The target is the F subunit of a bacterial vacuolar H+-transporting two-sector ATPase.

Target sequence: MDFYVIGDEHMVLGFGLVGIPGTIVSSGDQMLDEIKSVIEKNVKIIMVNERIADSVRDKIETMILKMDFPLVIEIPDRNGPLPDRKSLRELLKSSIGFSL

Starting minibinder sequence: SELEELKAEYRKEAEEFAKEADKLFEKGIKNGEYNEDLHNYLIAGLNYQKARNKIDVLEFAEEEGLTEEQYKKLLEQVDKRAERMARYLDSLL

The predicted pose of the binder on its target:
């Protein structure tokens, strides 16, 4: 199984109609817990709803930083780019310290 | 400024890739198997994420007073990560 979806009901049910498995979550903390569970399933790509991921984006990126898989792709919803998207500031500070 | 011009460019790219992903959504949904339609959808999403991450780098560079050399290294890291993801997706075709 190469794909998994973690997002709102619309996204998960939409992908579910064509056979892509997923979990409906309503908060960033629930999304984090589900990513941890899905990692144990050796999934290659996790698609996450951008709006729900926004509050925990730094934590998601930190969790997968040293892993080859899974790859986490944030998907914008039908409303387009998130206007007040939270920055990856903490990860950037950590990555600069490691890479610079 | 140069940073404002770069951010404006990346915002335009993010908007374009978000629109492309929206148009590809119905075509990209397949029965769990990777195909050209799902590939194009995921590449559009990946490019959207890449553009948004570059905006984050430039905003971080402004807040922290990074030199051109410093923020260009961060932009290269965003590119390298996106390239690794794209290479995996290409390998499924």
């Amino acid at each position: 199984m190469d794909f998994y979806v973690i997002g709102d009901e619309h996204m998960v049910l939409g992908f579910g109609l064509v056979g892509i498995p997923g979990t409906i979550v309503s908060s960033g903390d629930q999304m984090l817990d589900e990513i941890k569970s899905v990692i144990e399933k050796n999934v290659k790509i996790i698609m996450v709803n951008e709006r729900i991921a926004d509050s925990v984006r730094d934590k998601i990126e930190t969790m997968i930083l040293k892993m080859d898989f899974p790859l986490v792709i944030e998907i914008p919803d039908r409303n387009g780019p998130l206007p007040d998207r939270k920055s990856l500031r903490e990860l950037l500070k950590s990555s600069i310290g490691f890479s610079l | 400024s140069e940073l404002e011009e770069l951010k404006a460019e990346y915002r335009k790219e993010a908007e374009e890739f978000a629109k492309e992903a929206d148009k590809l959504f119905e075509k990209g949904i397949k029965n769990g198997e990777y195909n050209e339609d799902l590939h194009n959808y995921l590449i559009a999403g990946l490019n959207y994420q890449k553009a948004r991450n570059k905006i984050d780098v430039l905003e971080f560079a402004e807040e922290e007073g990074l030199t051109e050399e410093q923020y260009k290294k961060l932009l290269e890291q965003v590119d390298k990560r996106a390239e690794r993801m794209a290479r995996y997706l290409d390998s499924l075709l």

All structures and effects on binding are computed rather than measured, so they may be mistaken.

The first mutant carries I29->S in a binder loop and is predicted to be beneficial. I29 rests against the target's V18, whereas serine only grazes L17 and V18. The gain may be indirect, since binder helix 1 now leans on the target's P81 through Y10 and A14, and on I75 through F17. This mutant becomes the template, the best design so far, on which further swaps are made.

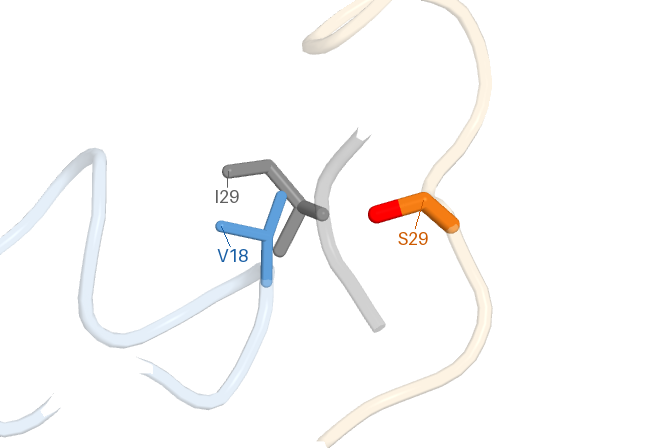
I29->S near target V18, with the old binder laid onto the new pose; the old side chain is gray, the new one orange and target residues blue. In every panel, a dashed line is a polar contact in that particular model; the description keeps to bonds found in a majority of the models.

A18->N, in helix 1, is expected to enhance affinity. Alanine has no lasting contact in the template, but asparagine's amide can donate and accept hydrogen bonds, and N18 bonds to both the backbone and side chain of target R78. Binder A21 also settles against R78, and D22 forms a salt bridge with it. Securing this loop arginine probably explains the gain, and N18 joins the template.

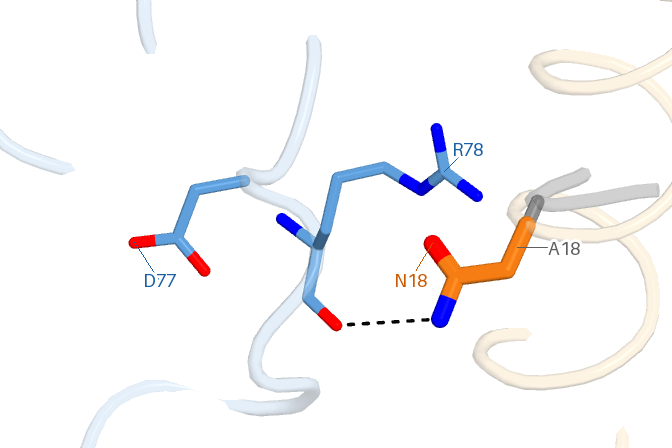
A18->N beside target D77 and R78.

G45->A, in helix 2, comes out behind in the prediction. Glycine just brushes target E74, and alanine only skims I73, E74 and I75. The added methyl finds no real packing and may nudge the helices aside, as part of the hold on R78 is lost.

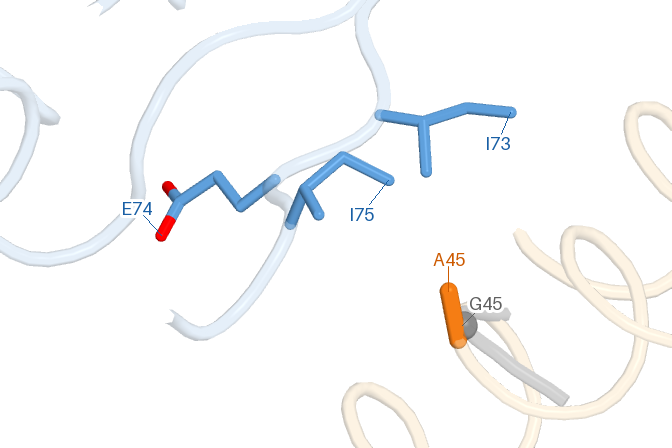
G45->A facing target I73, E74 and I75.

N53->Y, also in helix 2, is predicted to be strongly deleterious. Asparagine hardly reaches target L88, while tyrosine lies against it and hydrogen-bonds to E61. However, helix 1 loses contacts with R78 and P81, suggesting that the ring fits these surroundings only at a cost elsewhere.

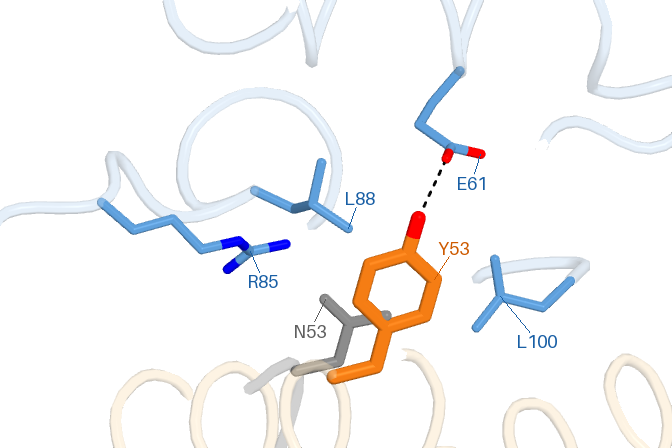
N53->Y with target E61, R85, L88 and L100.

The helix 2 swap Y48->R is expected to reduce affinity. Tyrosine hydrogen-bonds to target E50 and lies against P76 and P81. Arginine makes a salt bridge with E50 and keeps P76, but lets go of P81. Aromatic rings stack well on prolines, and the charge pair apparently cannot replace that fit.

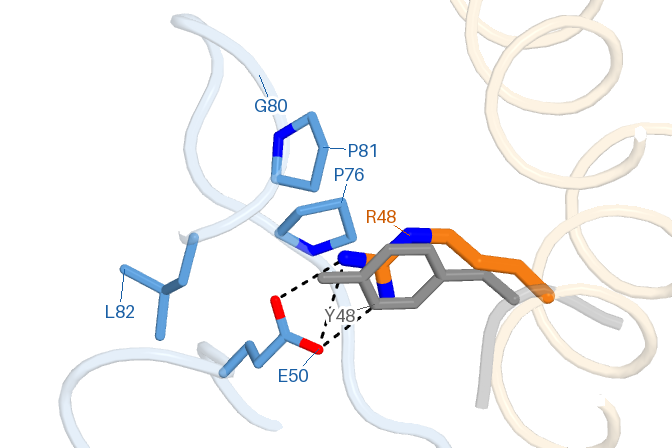
Y48->R with target E50, P76 and P81.

Pairing Y48->R with Q77->K, in helix 3, is also predicted to be harmful. R48 again gains the E50 salt bridge and loses P81, while neither glutamine nor lysine at binder position 77 holds a steady contact. The lysine offers no evident compensation.

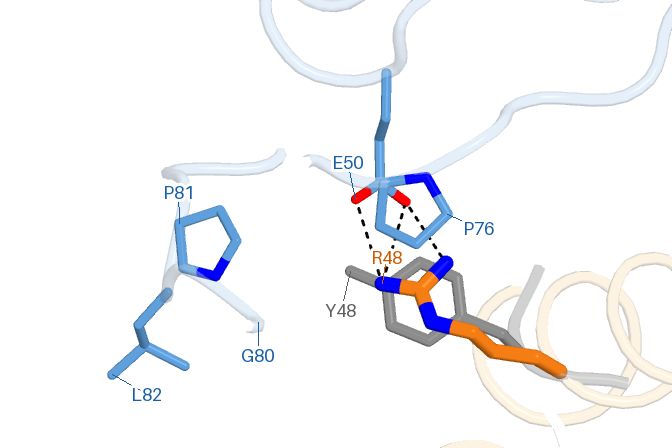
Y48->R in the mutant with Q77->K, near target E50, P76 and P81.

With D56->E in helix 2, the mutant falls far behind in the prediction. Aspartate forms a salt bridge with target R85, sits against S87 and hydrogen-bonds to the backbone of L88. Glutamate keeps only the salt bridge. The charge is the same, but an extra methylene probably carries the carboxylate past the backbone site.

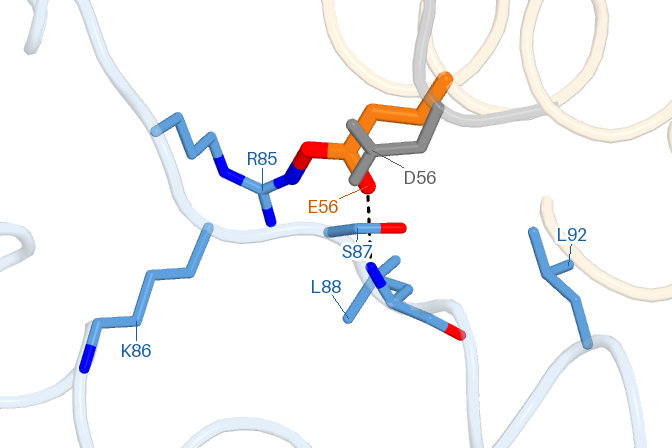
D56->E beside target R85, S87 and L88.

D56->T is expected to reduce affinity sharply. The short, neutral threonine touches target L88 but loses both the backbone hydrogen bond and the R85 salt bridge. Taken with the glutamate result, this suggests that the site needs aspartate's charge and reach together.

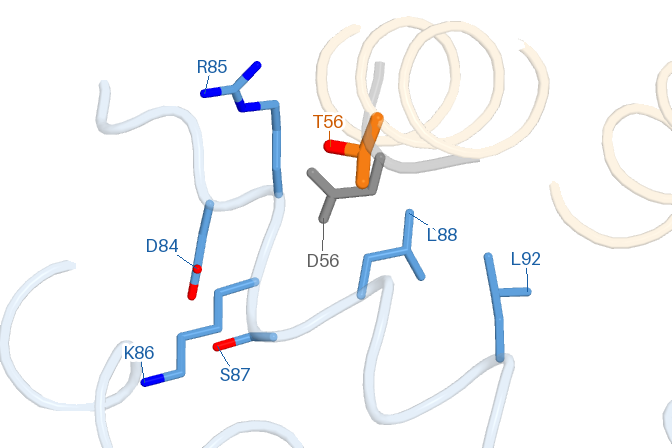
D56->T beside target R85, S87 and L88.

A mutant combining L38->M and Y48->R, both in helix 2, is predicted to be deleterious. Methionine keeps leucine's contact with target I20 and extends to V18, while R48 once more pairs with E50 and gives up P81. The deficit resembles that of Y48->R alone, so the wider hydrophobic contact brings no rescue.

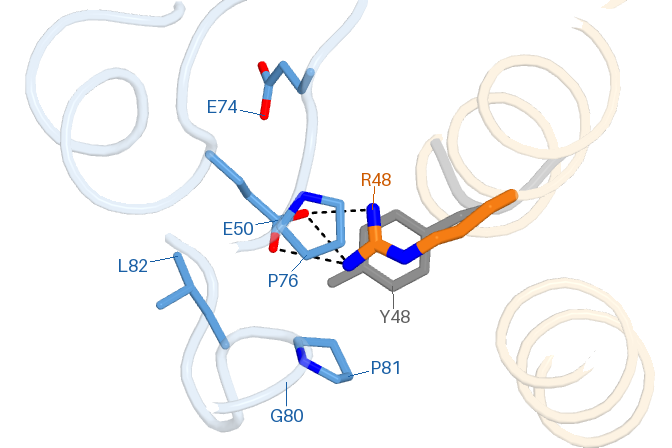
Y48->R in the mutant with L38->M, near target E50, P76 and P81.

L74->I, in helix 3, is predicted to be very harmful. Leucine nestles against the target's L92 and I96, which isoleucine scarcely reaches. The two are isomers, but isoleucine branches closer to the backbone, which likely spoils the fit and suits a helix less well.

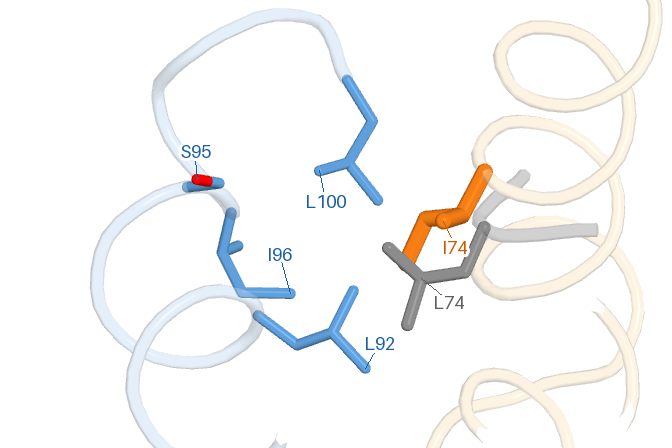
L74->I facing target L92 and I96.

Together, E20->Q in helix 1 and D56->E come out far behind in the prediction. Binder position 20 has no stable contact with either side chain. E56 again retains target R85 but loses S87 and L88, and that swap alone already carries a large penalty.

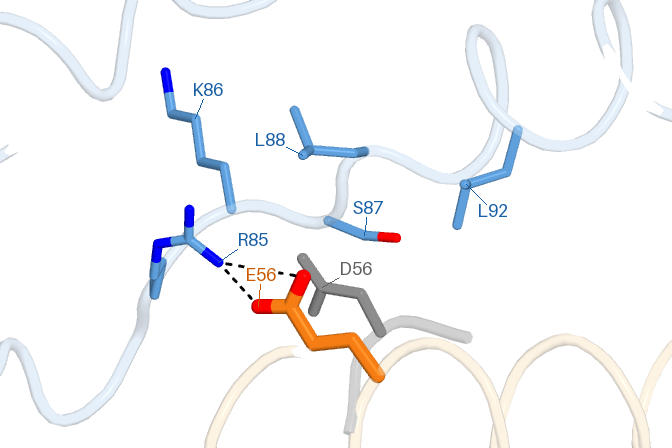
D56->E in the mutant with E20->Q, beside target R85, S87 and L88.

Y34->F, in a binder loop, is expected to weaken binding greatly. Both rings lie against target F3, so the local contacts do not explain the cost of removing the hydroxyl. N18 loses its hydrogen bonds to R78, but that recurs with many unrelated swaps and may be a symptom rather than a cause.

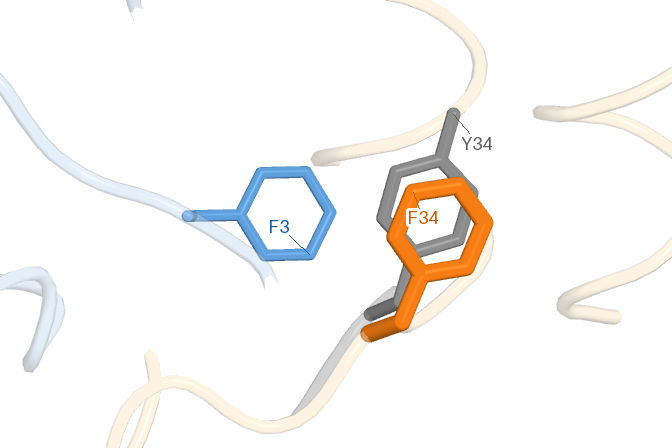
Y34->F against target F3.

The double swap R52->A and N53->Y, in helix 2, comes out ahead in the prediction. R52 forms salt bridges with target E50 and E74, but also presses against the like-charged R57 and R85. Alanine gives up both the attraction and the repulsion, barely brushing R85. Y53 hydrogen-bonds to E61 and lies against L88 as it does alone, but now also rests on R57, and the hold on R78 survives.

Since N53->Y alone is strongly deleterious in the prediction, removing the arginine plausibly makes room for the ring. R52->A is not tested alone, so the gain belongs to the pair, and both swaps enter the template.

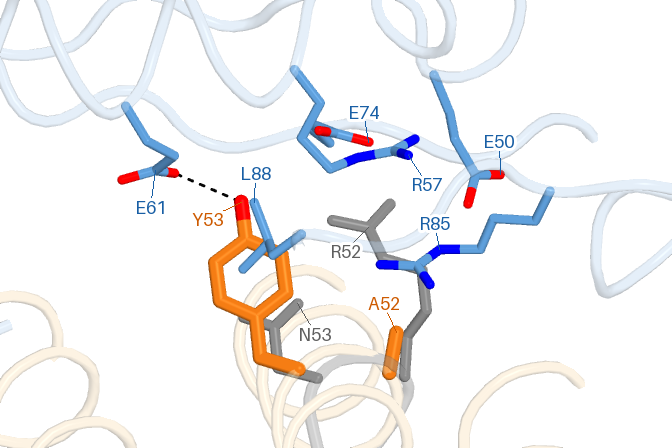
R52->A and N53->Y among target E50, R57, E61, E74, R85 and L88.

Q77->Y is predicted to be harmful. In the current template, this helix 3 glutamine lies against S99 and L100 at the target's C-terminus. The bulkier tyrosine contacts L65 instead, apparently a poor trade, and helix 1 loses some of its grip on R78.

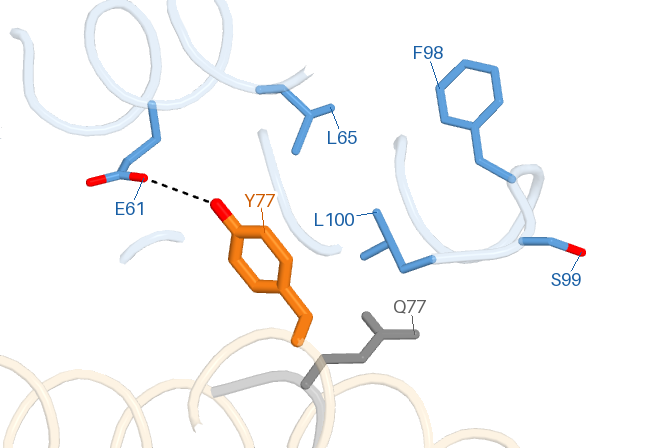
Q77->Y with target L65, S99 and L100.

For L42->K, in helix 2, the predicted effect is severely deleterious. Leucine sits on a hydrophobic patch formed by target F3 and M47. The mutant cannot be placed reliably on the target, so its contacts are unknown, but burying a charge on that patch would likely be costly.

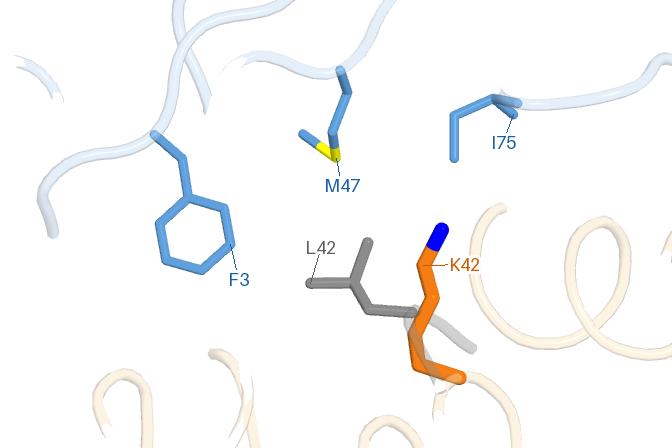
L42->K near target F3, M47 and I75, with the mutant laid onto the template's pose.

G45->R is expected to reduce affinity steeply. Glycine only grazes target I73 and E74, while arginine reaches I75 and P76. Meanwhile binder Y10 and A14 lose target P81, and F17 loses I75. With alanine also unfavorable, position 45 seems to leave little room for a side chain.

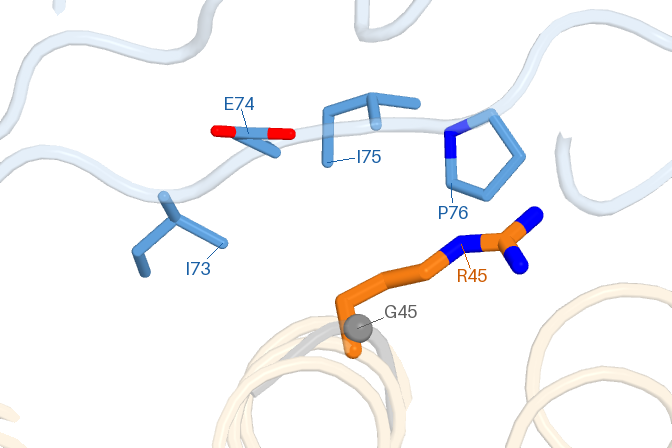
G45->R against target I73, E74, I75 and P76.

The best design carries I29->S, A18->N, R52->A and N53->Y. It comes out far ahead of the start in the prediction, with a confidently modelled interface.

Final sequence: SELEELKAEYRKEAEEFNKEADKLFEKGSKNGEYNEDLHNYLIAGLNYQKAAYKIDVLEFAEEEGLTEEQYKKLLEQVDKRAERMARYLDSLL

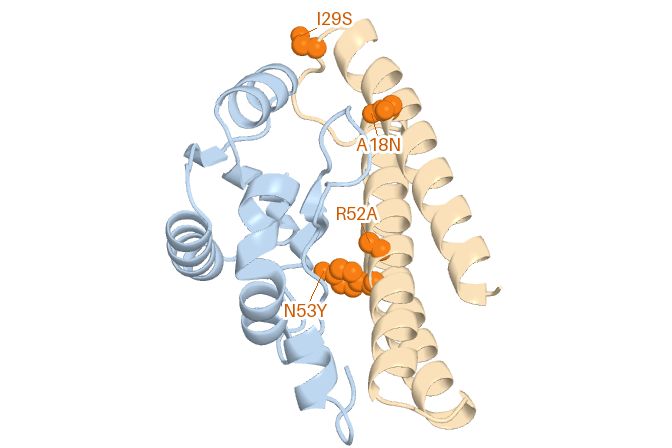
The final complex, with the target pale blue, the binder pale orange and the side chains that differ from the start as orange spheres.

Against this target, the predictions favor closely fitted hydrophobic residues: binder L42 on target F3 and M47, Y34 on F3, L74 on L92, and Y48 on P76 and P81. Binder F25, Y41, F60 and Y88 add aromatic packing, though no swap tests them. The preferred polar anchors are N18, supported by D22, at target R78, and D56 between target R85 and the L88 backbone. Tyrosine at binder position 53 is favored when alanine replaces its neighbor R52, as are serine at 29, glycine at 45 and glutamine at 77.

The predictions argue against a charge at binder position 42, added bulk at 45 or 77, and trading the ring at 48 for a salt bridge. They also disfavor the seemingly conservative D56->E, L74->I and Y34->F, so chemical similarity alone is a poor guide at this interface.